The starting design is a 121-residue nanobody directed at an arthropod protein containing the C-terminal domain of translation elongation factor EFTu/EF1A. Every structure here is predicted, and every binding outcome is computed from those structures rather than measured.

Target: MVMAKPGTVKSHDHLETQVYVLSKEEGGRPKPFTSYFQPQMFCLTWDTSCQVTIPDKEMVMPGEDSKLILRLFKPMVIEQGQRFTLRDGMQTLGTGVVTKILPSLKEDDRQQLLEGKKAREKRLAAQSAKN

Starting design: QVQLQESGGGLVQAGGSLRLSCAASRSIALSIMVNWYRQPPGMQRELVATILGRSFTYYADSVKGRFTISRDRARNTVYLQMNSLKPEDTGVYYCNAAAPDIKRGRLEDYWGQGTQVTVSS

Predicted complex (target, then binder):
Amino acid sequence: MVMAKPGTVKSHDHLETQVYVLSKEEGGRPKPFTSYFQPQMFCLTWDTSCQVTIPDKEMVMPGEDSKLILRLFKPMVIEQGQRFTLRDGMQTLGTGVVTKILPSLKEDDRQQLLEGKKAREKRLAAQSAKN
Amino acid sequence: QVQLQESGGGLVQAGGSLRLSCAASRSIALSIMVNWYRQPPGMQRELVATILGRSFTYYADSVKGRFTISRDRARNTVYLQMNSLKPEDTGVYYCNAAAPDIKRGRLEDYWGQGTQVTVSS
């Protein structure tokens, strides 16, 4: 990875990536996922929640490779070629690389994404309150 | 705790070919991303190629179409076939394994010692 020069590093929120999803035997999350799944992307020193789109198939099983489109909940410093992991809660999901920077999310798309984030946060809070 | 050892570098004329090898001290799991980086004289280390998962490969624009990364899992070895070499491909080539730390959820990097590639005009 080439380190970006000062003043040329930009934040991005819309990424095309390639990911290998760990199998259960590799210590990964044992469940498959479909589009709109909301894991966390861990990269460099930061992490952020994101929403997944799986363009080439209906779901990704543990132990599979997949192209994933990631919509990040916050724009983050990142560039093509950057390596990362995905995580769901305490479970590591997979290892990936950014293959292409996509056009930034438009304001309407960000609003829809953030509404989904609020709904997810409500669900997790309700689950904690039941215990 | 992966030890990596590169070999296959050397001096070659422009237009020539070289094949680099990166031997790992143990099995390279599919979740471990293996990369080739290079450091040109007086410059920072830069990514050249990546192999991840079952069949995914990635190449820097400057080498796409000329270099091919491949993996022999039975031999715990990753290769970089470098064709149509140019003087600007000169540098020290490093093998890197980026392994997920399952508990931390971040990547750990393991590096080889590097192998010199010199392309004369």

Numbering runs sequentially along each chain, not by an antibody scheme. The nanobody sits mainly on the target's strands. In CDR1, L30 and S31 lie against target Y20, while M33 covers target R83, T95, G96 and V97. In CDR2, L52, R54, F56 and Y58 reach a surface that includes target Q18, Y20, D65, Q80 and T99. CDR3 makes backbone hydrogen bonds to target T85, R87 and T92, and its R106 and D109 form salt bridges with target D47 and R83, respectively. This design is the first baseline.

## Design 1: M33L/D109Y

The M33L/D109Y variant is predicted to bind about as well as the baseline. Leucine keeps target R83 and T95 but loses G96 and V97. Y109 trades the salt bridge for packing on target R83 and hydrogen bonds to T85 and T95, which may compensate. The pose shifts, with binder I32 replacing L30 and S31 against target Y20.

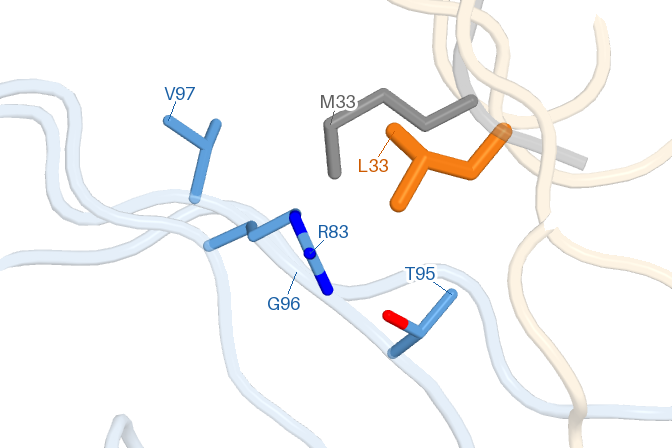
M33L near target R83, T95, G96 and V97, with the old side chain gray, the new one orange and target residues blue. Throughout, dashed lines are the polar contacts of just the one model drawn; the discussion ignores those that don't recur across predictions.

## Design 2: A98E

The A98E variant's predicted affinity is lower than the baseline's. In CDR3, alanine simply rests against target R83, whereas glutamate forms a salt bridge with it and a hydrogen bond to target T95. The pose shifts and CDR1 rearranges. Those bonds may not repay the cost of burying a larger, charged group.

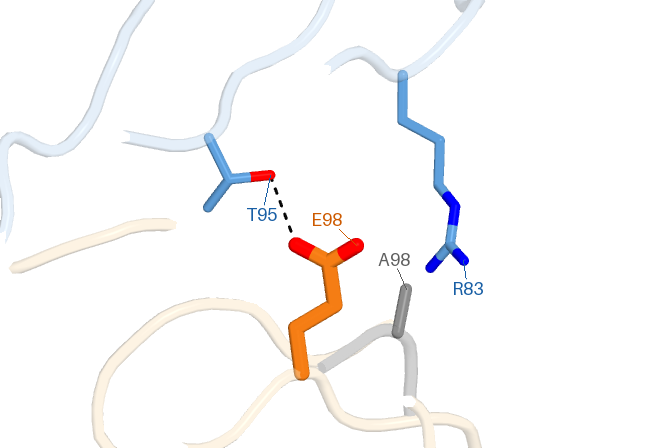
A98E with target R83 and T95.

## Design 3: P100Y/R106L

Under P100Y/R106L, the modelled interface becomes neither stronger nor weaker. Binder R106 packs on target F42, hydrogen-bonds to the L44 and W46 backbone and pairs with D47; leucine holds none of these. In a shifted pose, Y100 reaches target E26 and G27, where proline only grazed T95. A gain may be offsetting a loss.

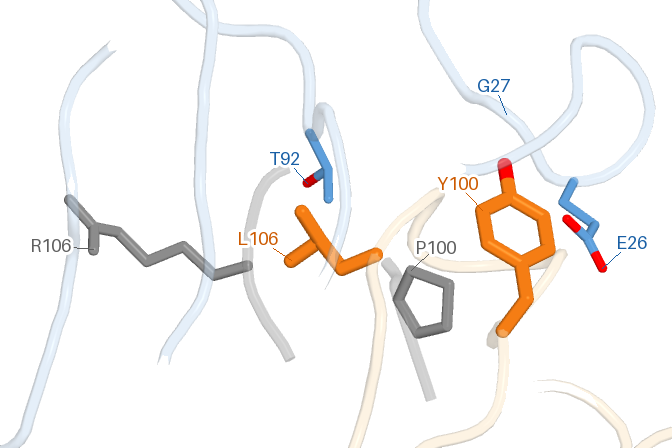
R106L and P100Y with target E26, G27 and T92, the old binder superposed on the new pose.

## Design 4: I102T

Here I102T keeps predicted binding steady. Isoleucine touches target G27 and makes a backbone hydrogen bond to T92. Threonine's backbone bonds to target R87 instead, while binder K103 and R104 lose their bonds to that residue. This stretch of CDR3 seems able to exchange backbone partners at little cost.

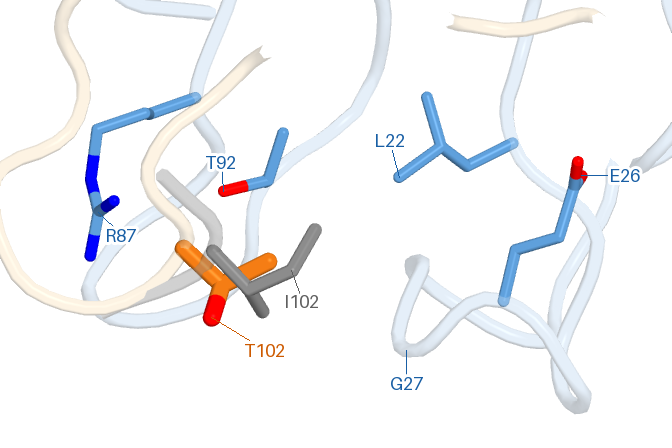
I102T among target L22, E26, G27, R87 and T92.

## Design 5: L30S/R106I

The L30S/R106I variant's computed grip is no tighter or looser than before. Serine still lies against target Y20, as leucine does. Isoleucine gives up the arginine's whole network and only brushes target T85. With that network now removed twice without a net loss, R106 appears less important than its contacts suggest.

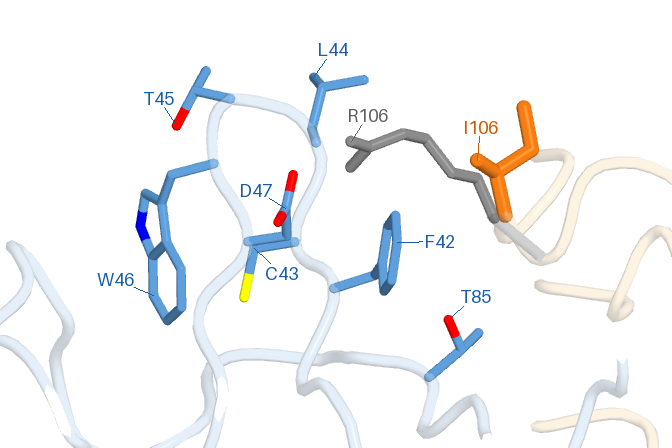
R106I with target F42, L44, W46, D47 and T85.

## Design 6: L52F/R54L

In the prediction, L52F/R54L is a non-event for binding. Phenylalanine keeps target Y20 and exchanges T95 for Q18, V19, G96 and V97. L54 cannot make arginine's hydrogen bond to the target G63 backbone, but retains the packing and backbone bond at D65. Broader aromatic coverage brings no net benefit in this pairing.

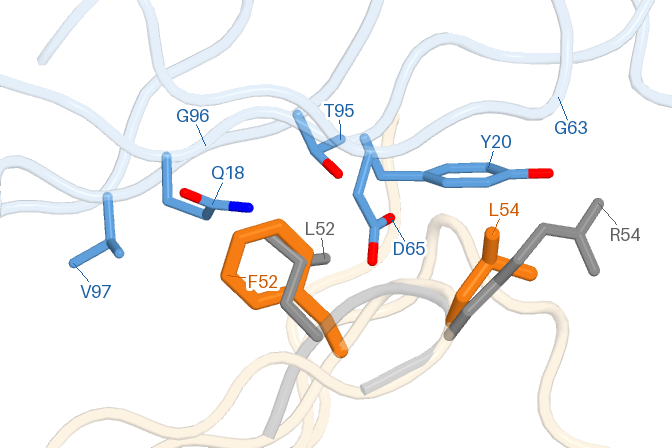
L52F and R54L with target Q18, Y20, G63, D65, T95 and V97.

## Design 7: M33Y

The M33Y variant is expected to bind about as well as the baseline. Tyrosine covers the same target residues as methionine and adds hydrogen bonds to the backbone of F84 and G96. Losses elsewhere, including binder L52's contact with target Y20 and binder N96's bond to target R83, may cancel the gain.

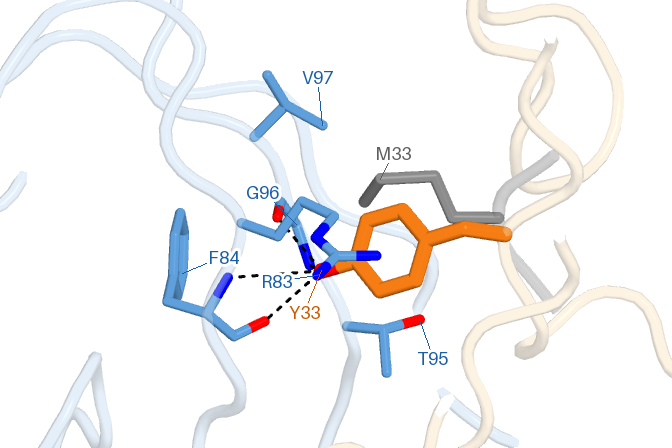
M33Y with target R83, F84, T95, G96 and V97.

## Design 8: M33N/R104W

The M33N/R104W variant's modelled affinity matches the baseline's. The shorter, polar asparagine retains only target R83. In CDR3, W104 lies on target L22 and T92, replacing arginine's backbone bond to R87. Either the tryptophan compensates or position 33 needs little beyond its R83 contact.

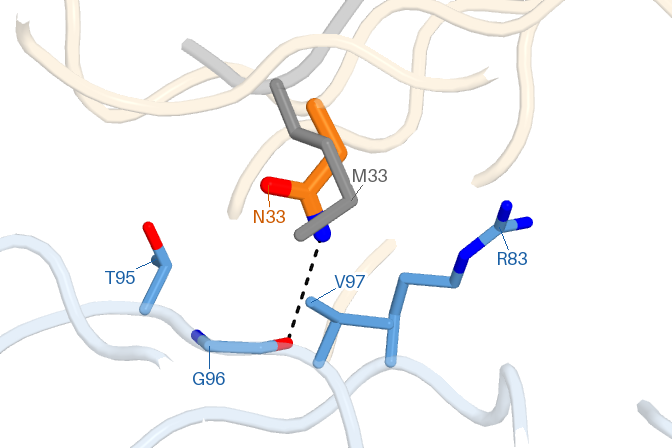
M33N with target R83, T95, G96 and V97.

## Design 9: G53Y/L107P

Under G53Y/L107P, the predicted interface becomes far weaker. Binder L107 packs on target R83, F84 and T85, whereas proline merely skims T85 and T95 and constrains the CDR3 backbone. Y53 gains contact with target Y20, which glycine hardly reaches, but binder L30 and S31 leave that ring. Lost leucine packing is a plausible cause, though crowding at position 53 could contribute.

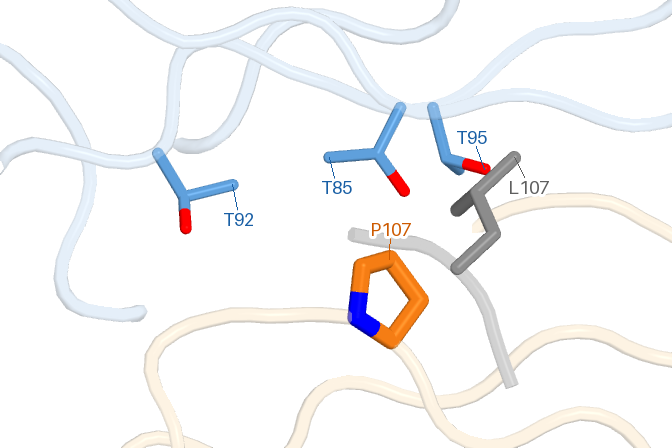
L107P with target T85, T92 and T95, the old binder superposed on the new pose.

## Design 10: R54K

Here R54K leaves computed binding steady. Lysine preserves the positive charge, the packing on target D65 and the backbone hydrogen bond to it. The bond to target G63 disappears, as it does with leucine, and seems to contribute little.

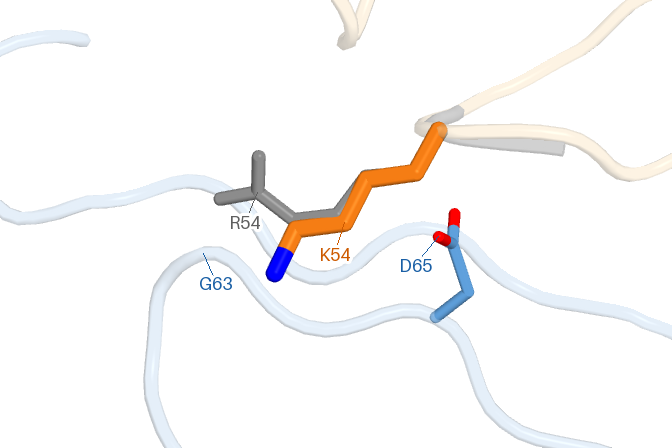
R54K beside target G63 and D65.

## Design 11: Y58V

The Y58V variant's predicted grip is tighter than before. Tyrosine hydrogen-bonds to target Q80 and packs on Q80, G81 and T99, while valine makes no lasting target contact. Binder M33 also leaves target G96, and A98 leaves R83. The contacts do not explain the gain; perhaps the bulky ring hinders how the rest of the nanobody settles. Y58V is carried into the baseline.

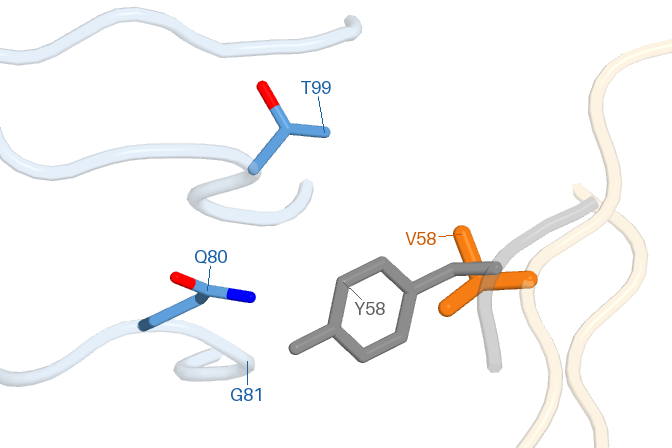
Y58V with target Q80, G81 and T99.

## Design 12: D101N/I102A

By prediction, D101N/I102A is a gain for binding. N101 drops a negative charge and lightly touches target R87 instead of T92. Alanine gives up isoleucine's packing on target G27 and T92, and its backbone bond moves from T92 to R87. Binder I32 gains target T95. I102T made the same bond switch without benefit, so that switch alone is an unlikely explanation. Neither substitution can be credited separately, and both join Y58V in the baseline.

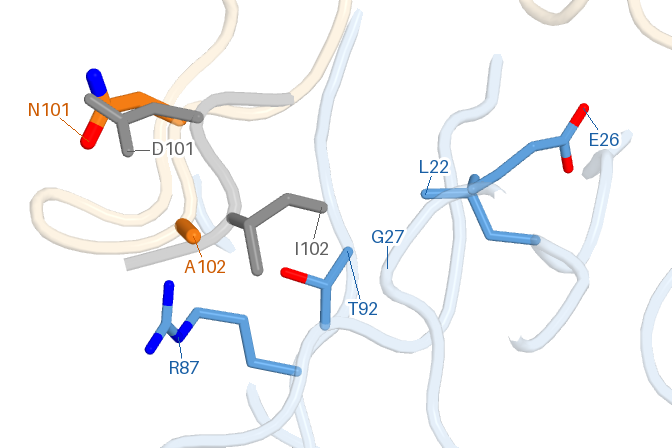
I102A and D101N among target L22, E26, G27, R87 and T92.

## Design 13: V58Y/R106T

The V58Y/R106T variant is likely to bind less avidly than the baseline, according to the model. Tyrosine regains target Q80, G81 and T99. Threonine loses the arginine's contacts with target F42 and L44 through D47, and only grazes T85. The pose shifts, and binder P100 leaves target L22. Since earlier R106 replacements were tolerated, suspicion falls on the tyrosine, though this pair cannot settle it.

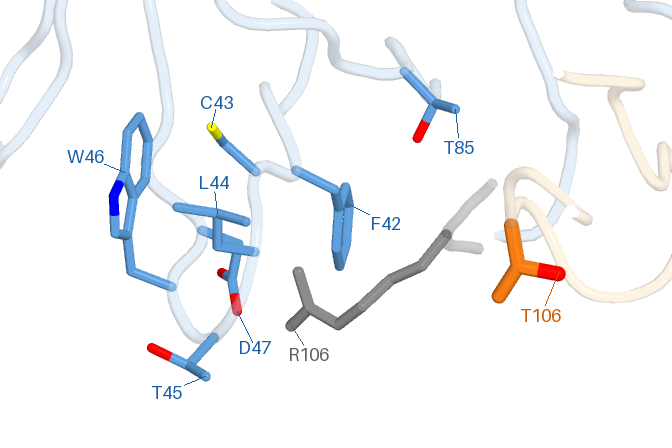
R106T with target F42, L44, T45, W46, D47 and T85.

## Design 14: V58Y

On its own, V58Y gives a lower computed affinity than the baseline. Unlike valine, tyrosine bonds to target Q80 and touches T99, but CDR1 loses ground: S31 releases target E26, and I32 leaves L22 and T95. The reversion is enough to cause a decline, possibly because accommodating the ring unseats CDR1.

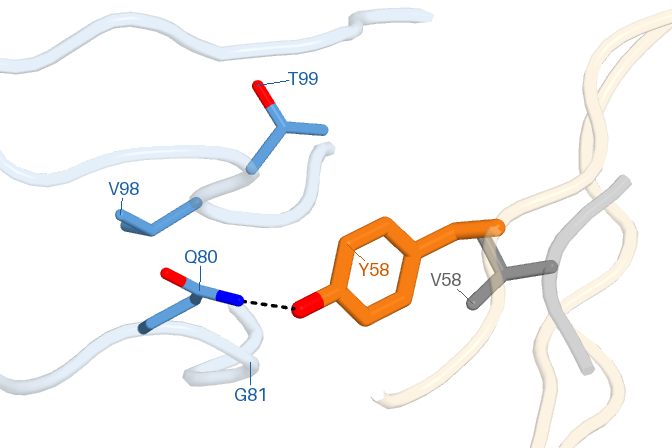
V58Y with target Q80, G81, V98 and T99.

## Design 15: R54K

Under R54K, now on the updated baseline, the predicted interface is neither stronger nor weaker. This time lysine retains all of arginine's contacts, including the hydrogen bond to the target G63 backbone. The same outcome with and without that bond suggests it is dispensable.

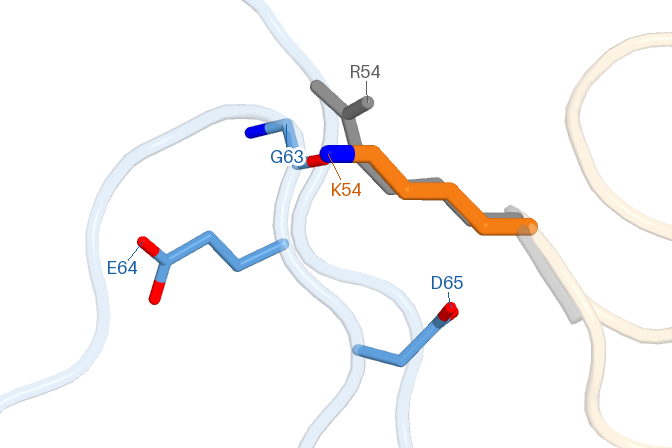
R54K with target G63, E64 and D65.

## Design 16: G105R/L107S

Here G105R/L107S sharply lowers predicted binding. Arginine packs on target F42 and R87, which glycine scarcely touches, but brings a positive charge near R87 and restricts the loop. Serine swaps leucine's packing on target R83 and T95 for a hydrogen bond to T85, probably a poor exchange. Both large declines remove L107, although each also replaces a glycine.

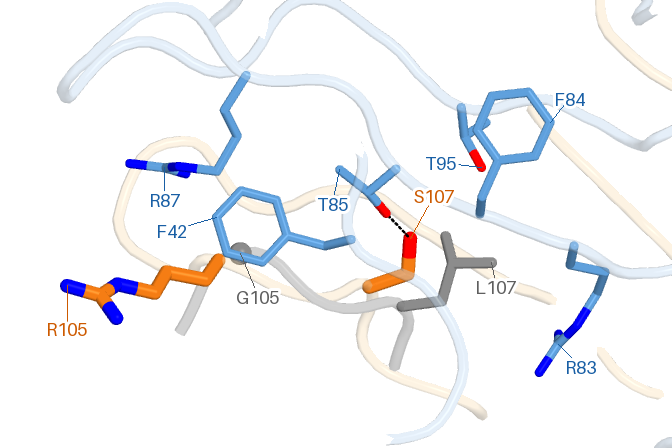
L107S and G105R with target F42, R83, F84, T85, R87 and T95.

## The resulting design

The best design overall is Y58V/D101N/I102A. It is predicted to bind better than the starting design, with a confidently modelled interface.

Final design: QVQLQESGGGLVQAGGSLRLSCAASRSIALSIMVNWYRQPPGMQRELVATILGRSFTVYADSVKGRFTISRDRARNTVYLQMNSLKPEDTGVYYCNAAAPNAKRGRLEDYWGQGTQVTVSS

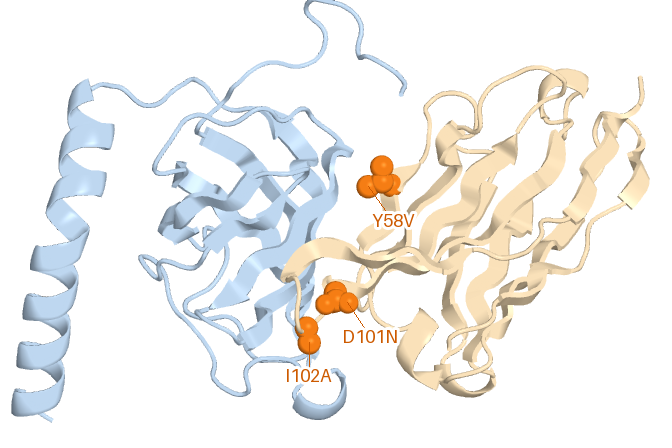
The whole final complex, with the target pale blue, the binder pale orange and side chains that differ from the start as orange spheres.

## What this target wants

The predictions favor hydrophobic coverage of the target's strand face. Binder I32 and L52 meet target Y20 and T95, F56 covers Q18, V97 and T99, and P100 rests on L22, T85 and T92. L107, against target R83 and T95, has the strongest case for being kept as a sizeable nonpolar side chain, though it is never changed alone.

Smaller side chains are favored elsewhere: valine over tyrosine at binder position 58, alanine over glutamate at 98, and alanine at 102 together with a neutral asparagine at 101. Position 33 accepts varied side chains that still touch target R83, and position 54 holds target D65 through its backbone with arginine, lysine or leucine. The salt bridges from binder R106 and D109 appear replaceable, at least alongside other substitutions.

The predictions argue against proline or serine at binder position 107 and counsel caution over enlarging G53 or G105. Extra hydrogen bonds and salt bridges are no reliable guide on this surface, as Y58 and E98 both add them while weakening modelled binding.